Client: My target is the bacterial quinol monooxygenase YgiN, and my binder is a nanobody.

The target sequence is MTIPLVAIFVAKPGAEEKLETLFRGAIATTLKEEGCISYQLNRDLDQPRRFVWTEEWESRELLDKHIAAPHITALLTEIPDLVESAEVIPLGKIDGGAA

The starting nanobody is EVQLVESGGGVVQPGGSLRLSCAASGFTISYRILYWYRQAAGIERELIAAIALTAPIKYVDSVKGRFTISRDNSENTMYLQMNSLRAEDTGLYYCATLGWPRGRGGGRYWGQGTLVTVSS

Where do they meet?

Consultant: The site combines a helical stretch of the target, from R60 to D81, with a strand running from E84 to P90. Numbering is sequential along each chain, with no antibody scheme. Every structure and binding verdict here comes from computation, not measurement. We'll call the best design so far the template.

Client: Binder Y31, in CDR1, hydrogen-bonds to target R60 and touches V88 and P90. What's the predicted effect of Y31H on binding?

Consultant: Positive, so H31 enters the template. It forms a backbone hydrogen bond with target V88 and touches I89. The pose shifts, bringing binder I33, L53 and A55 against target V88, P90 and I67 respectively, while hydrogen bonds to target A86 disappear. The smaller ring may let the nanobody settle better.

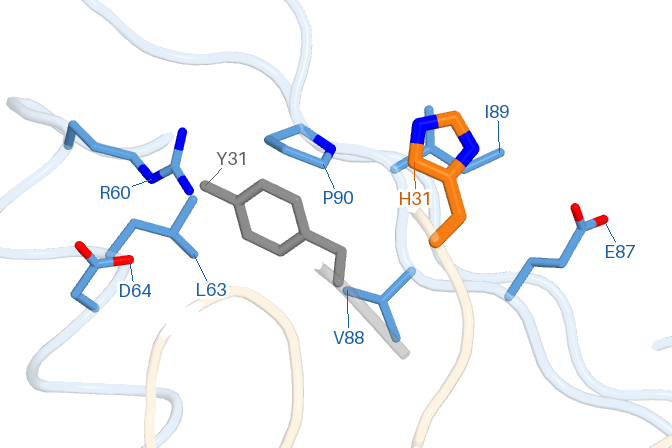
Y31H, with the old side chain gray, the new one orange, and target residues including R60, V88 and I89 blue. Throughout, dashed lines are the polar contacts of just the one model drawn; the discussion ignores those that don't recur across predictions.

Client: Binder H31 now lies against target V88 and I89. How would H31I change the interaction?

Consultant: It would be expected to weaken it. Isoleucine keeps the backbone bond and touches target E87 and I89. A purely hydrophobic group may be a poor neighbor for that glutamate.

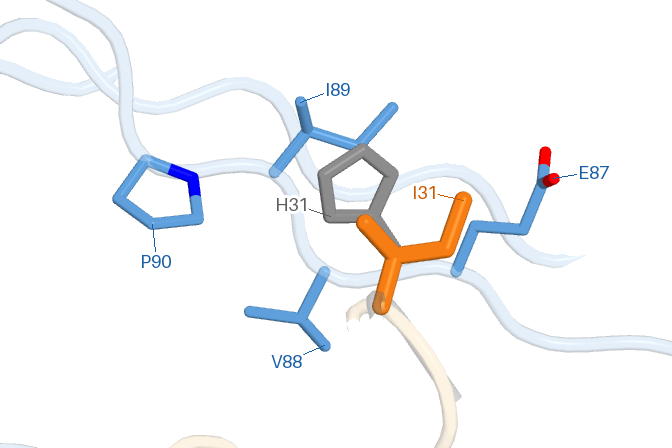
H31I beside target E87, V88 and I89.

Client: Binder A55, in CDR2, touches target I67. In which direction does A55V push binding?

Consultant: Upward, in the prediction, and V55 joins the template. Valine reaches target D64 and A68 as well as I67, so its extra methyl groups probably fill space along the helix.

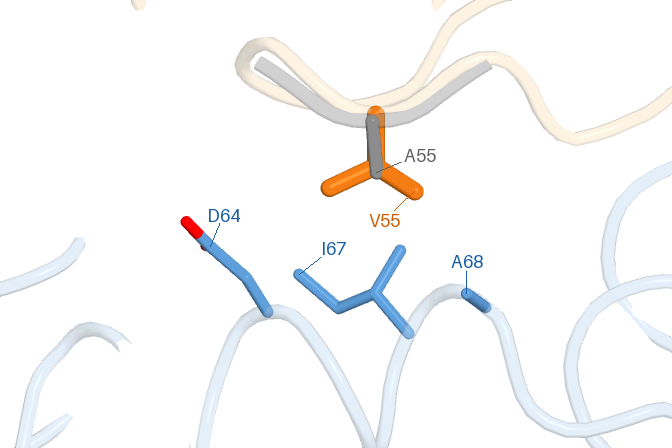
A55V beside target D64, I67 and A68.

Client: With binder V55 against those helix residues, what's the effect of V55Y?

Consultant: Strongly negative, as modelled. Tyrosine only grazes target D64 and loses I67 and A68. Its ring is probably too large to sit where valine does.

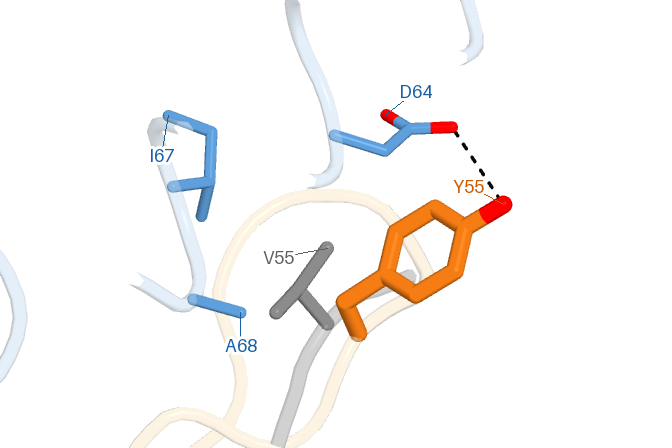
V55Y with target D64, I67 and A68.

Client: Binder K58 rests against target T77. How would K58Y change things?

Consultant: Predicted binding hardly changes, so the template keeps lysine. Tyrosine also touches target T77. A backbone hydrogen bond between binder G107 and target E84 disappears at no evident cost.

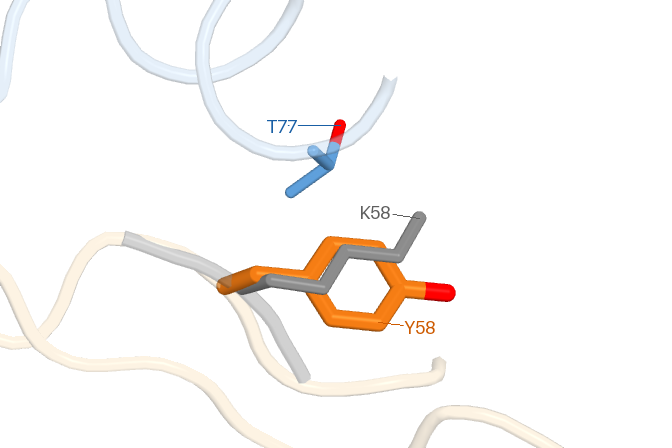
K58Y next to target T77.

Client: Binder R32 only brushes target A86. Which way does R32Q push binding?

Consultant: Nowhere; the prediction stays about level. Glutamine skims target A86 and E87, and the binder's G107 bond is lost again. Neither side chain seems to contribute much.

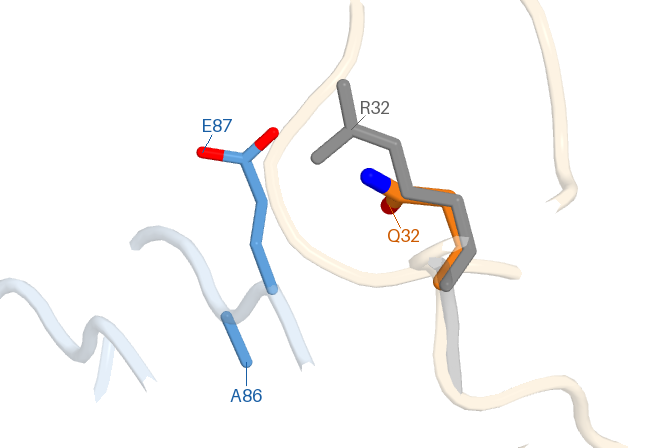
R32Q near target A86 and E87.

Client: Back to binder H31, against target V88 and I89. What's the effect of H31T?

Consultant: Neutral, by prediction, so H31 stays. Threonine preserves those contacts and the backbone bond, and adds a hydrogen bond to target E87. Since it fares better than isoleucine, a modestly sized polar residue may suit this spot.

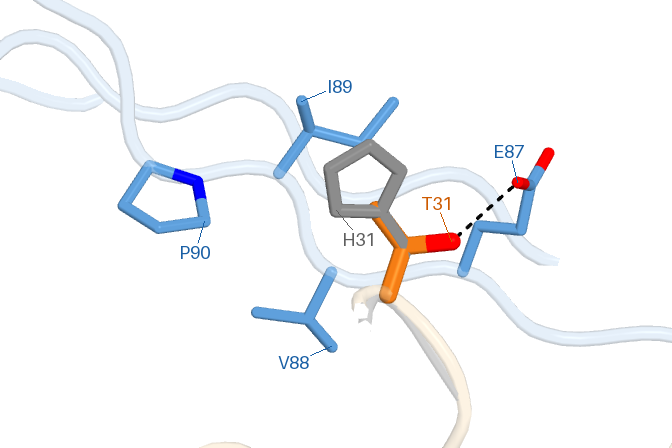
H31T alongside target E87, V88 and I89.

Client: Binder I33 leans on target V88. How would I33A change the interaction?

Consultant: It would weaken it greatly, according to the model. Alanine makes no lasting target contact, and the binder's G107 bond goes too. Neutral mutants also lose that bond, so the missing hydrophobic bulk is the likelier cause.

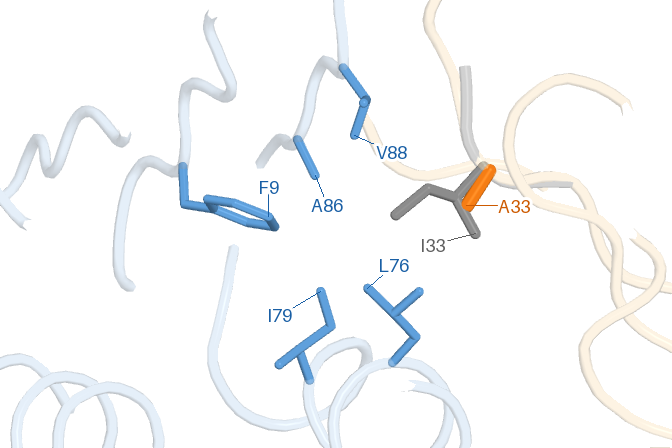
I33A among target F9, L76, I79, A86 and V88.

Client: Binder V55 covers target D64, I67 and A68. In which direction does V55H push binding?

Consultant: Downward, as computed. Histidine retains only target A68, and the binder's G107 bond is absent. As with tyrosine, a ring seems to fit this helix less well than compact valine.

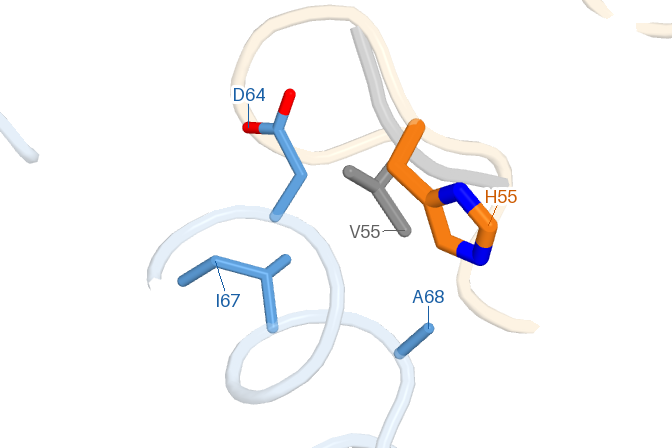
V55H near target D64, I67 and A68.

Client: Binder H31 touches target V88 and I89, while binder L53 meets target I67, V88 and P90. Binder K58 touches target T77, and binder G106 grazes target E84. What's the combined effect of H31N, L53T, K58N and G106A?

Consultant: Negative, in the prediction. N31 keeps the backbone bond but loses packing against target V88, and T53 loses target I67. N58 hydrogen-bonds to target T77, A106 skims target K12 and E84, and the binder's G107 bond goes. Reduced hydrophobic contact could be responsible, but this mutant isolates no edit.

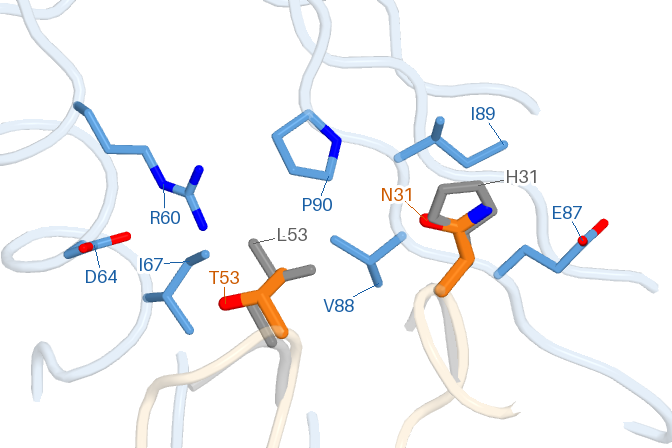
H31N and L53T with target residues including I67, V88, I89 and P90.

Client: Binder A52 grazes target I67 and L76, and binder T54 grazes target R60 and D64. In CDR3, P101 has no stable contact and G106 skims target E84. How would A52V, T54D, P101V and G106P together change the interaction?

Consultant: They are predicted to strengthen it, and all four enter the template. V52 nestles against target I67, L76 and V88, D54 forms a salt bridge with target R60, and P106 meets target E84. V101 makes no lasting contact. Elsewhere, binder I33 gains target F9 and binder Y59 hydrogen-bonds to the backbone of target T73, while binder I57, K58 and L98 give up some contact. Hydrophobic filling and charge pairing are both plausible reasons, though this mutant cannot separate them.

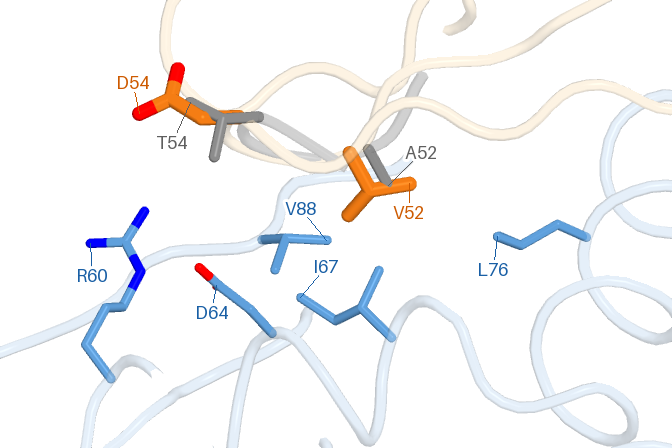
A52V and T54D with target R60, D64, I67, L76 and V88.

Client: Binder L53 spans target I67, V88 and P90. Which way does L53T alone push binding?

Consultant: Downward, as modelled. Threonine holds only target P90, and binder I33 loses target F9 and V88. Leucine's hydrophobic reach probably helps bridge the helix and strand.

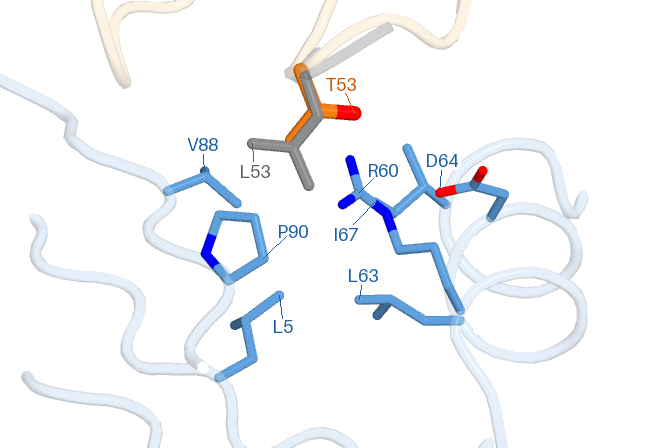
L53T amid target residues including I67, V88 and P90.

Client: Binder R108 lies against target P80, hydrogen-bonds to its backbone and forms a salt bridge with D81, but sits near the target's positive K12. What's the effect of R108M?

Consultant: Neutral, by prediction, so R108 stays. Methionine keeps only the contact with target P80. Losing the polar bonds may be offset by relief from charge repulsion, or those bonds may simply matter little.

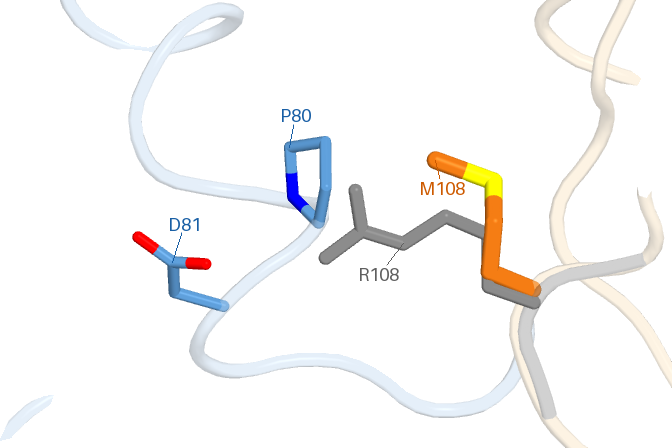
R108M beside target P80 and D81.

Client: Binder V52 contacts target I67, L76 and V88. How would reverting it with V52A change the interaction?

Consultant: It would be expected to weaken it. Alanine scarcely reaches target I67 and L76, and binder I33, Y35 and L47 also lose interactions. This isolates V52 as a contributor, probably because it fills a hydrophobic hollow.

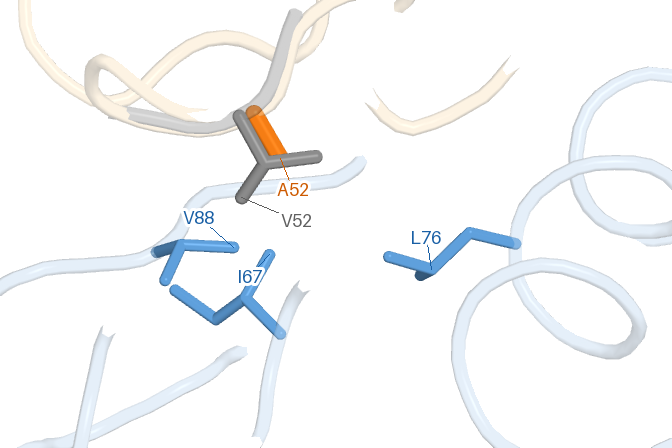
V52A among target I67, L76 and V88.

Client: Binder V52, L53 and V55 cover the patch around target I67, and binder R108 engages target P80 and D81. Where do V52I, L53F, V55L and R108I push binding?

Consultant: Sharply downward, in the model. I52 keeps only target V88, F53 retains leucine's partners, L55 loses target A68, and I108 has no stable contact. The salt bridge from binder D54 to target R60 also breaks. Enlarging three neighbors at once may crowd CDR2, but no single edit can be blamed.

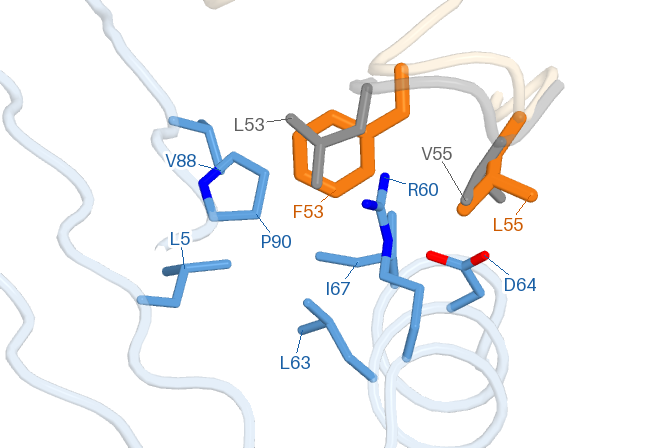
L53F and V55L with target residues including R60, D64, I67, V88 and P90.

Client: Binder L98 sits against target I79 and P80. What's the effect of L98D?

Consultant: Negative, as predicted. Aspartate only brushes target P80, E84, S85 and A86, and binder Y35 loses its hydrogen bond to the backbone of target L76. A short, charged group probably suits this hydrophobic patch poorly, especially near the target's acidic E84.

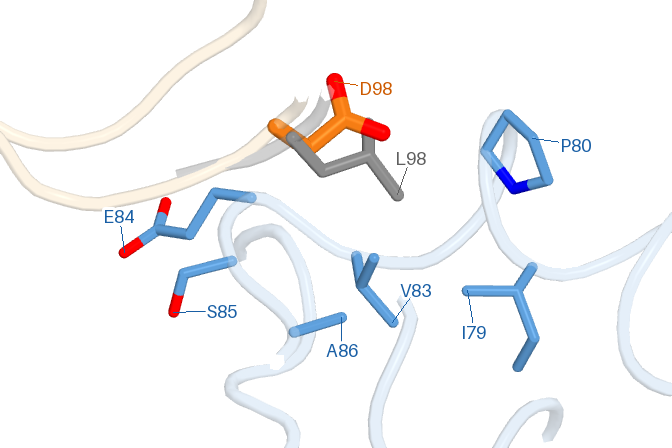
L98D near target residues including I79, P80 and E84.

Client: Binder R32 makes only glancing contact with target A86. How would R32K change the interaction?

Consultant: It likely wouldn't, going by the prediction, so R32 stays. Lysine gains a salt bridge with target E87, but binder G107 and R108 lose hydrogen bonds to the target backbone. The gain and losses may cancel.

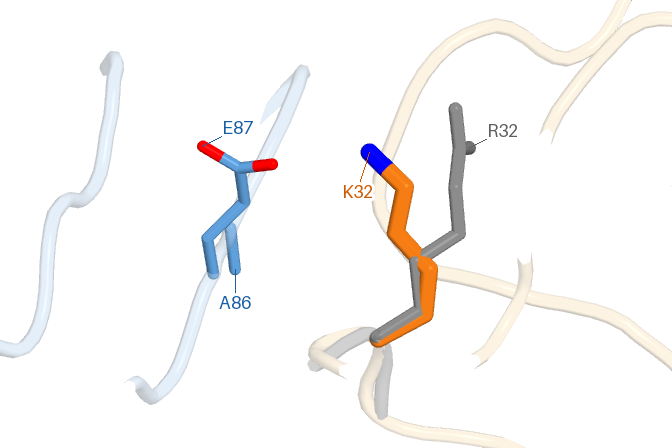
R32K beside target A86 and E87.

Client: Binder P106 rests on target E84. In which direction does P106G push binding?

Consultant: Nowhere much, as computed, and the template keeps proline. Glycine only skims target E84, so proline's closer contact appears dispensable.

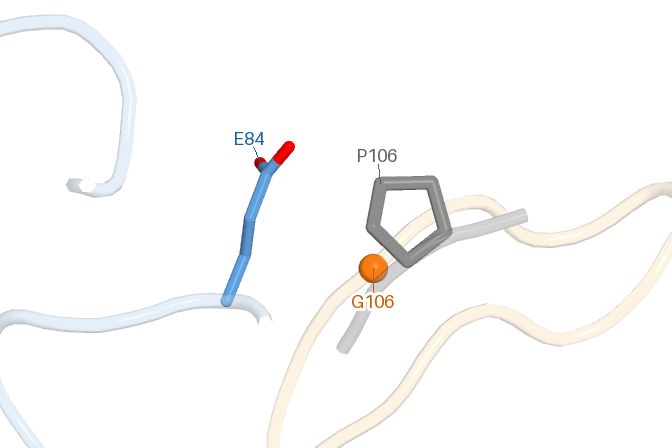
P106G next to target E84.

Client: Binder V52 touches target I67, L76 and V88, and binder Y59 engages target T73 and T77. In CDR3, L98 meets target I79 and P80, and P106 meets target E84. What's the effect of V52Y, Y59Q, L98H and P106L?

Consultant: Strongly negative, in the prediction. Y52 and L106 keep the same partners, but Q59 loses its hold on the target. H98 trades target I79 for V83, E84 and S85, and binder I33 slips off target F9 and V88. Crowding and lost hydrophobic contact may both contribute, though the edits' shares are unknown.

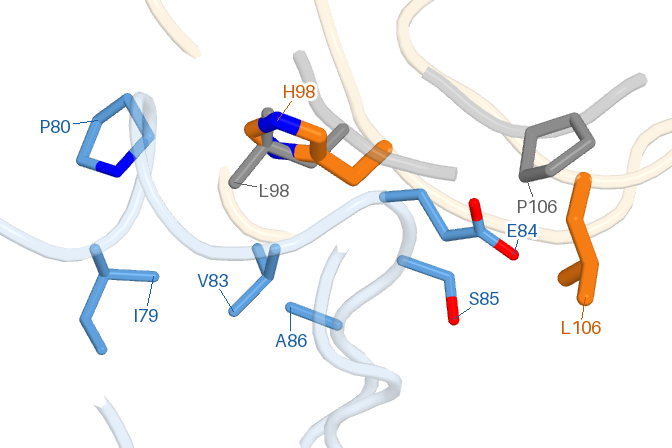
L98H and P106L with target residues including I79, P80, V83 and E84.

Client: Which design comes out best overall?

Consultant: The template carrying Y31H, A52V, T54D, A55V, P101V and G106P. Its predicted binding is far better than the starting nanobody's, and its interface is modelled with confidence.

Its sequence is EVQLVESGGGVVQPGGSLRLSCAASGFTISHRILYWYRQAAGIERELIAAIVLDVPIKYVDSVKGRFTISRDNSENTMYLQMNSLRAEDTGLYYCATLGWVRGRGPGRYWGQGTLVTVSS

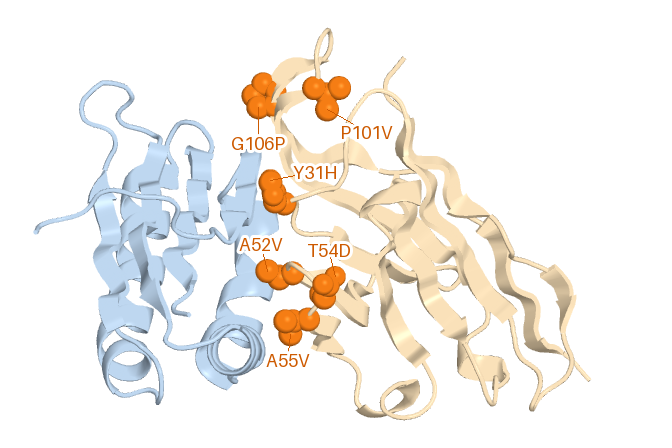
The whole final complex, with the target pale blue, the binder pale orange, and side chains that differ from the start as orange spheres.

Client: So what does this target want from a binder?

Consultant: The predictions favor closely fitted aliphatic side chains. Binder I33, V52 and L53 cover the hydrophobic surface formed by target F9, I67, L76, V88 and P90, and shrinking any of them lowers predicted binding. Binder position 55 does best with valine, which reaches more of the helix than alanine, histidine or tyrosine. At binder position 98, leucine is favored over aspartate against target I79 and P80.

Around that core, the predictions favor histidine or threonine at binder position 31, with its backbone bonded to target V88. Binder D54 pairs with target R60 and binder Y59 with target T73, though neither is tested alone. Binder positions 32, 58, 106 and 108 tolerate the single edits tried, and an added salt bridge or hydrogen bond need not help. The predictions argue against rings at binder position 55, isoleucine or tyrosine at 31, a negative charge at 98 and, more tentatively, enlarging several CDR2 side chains together.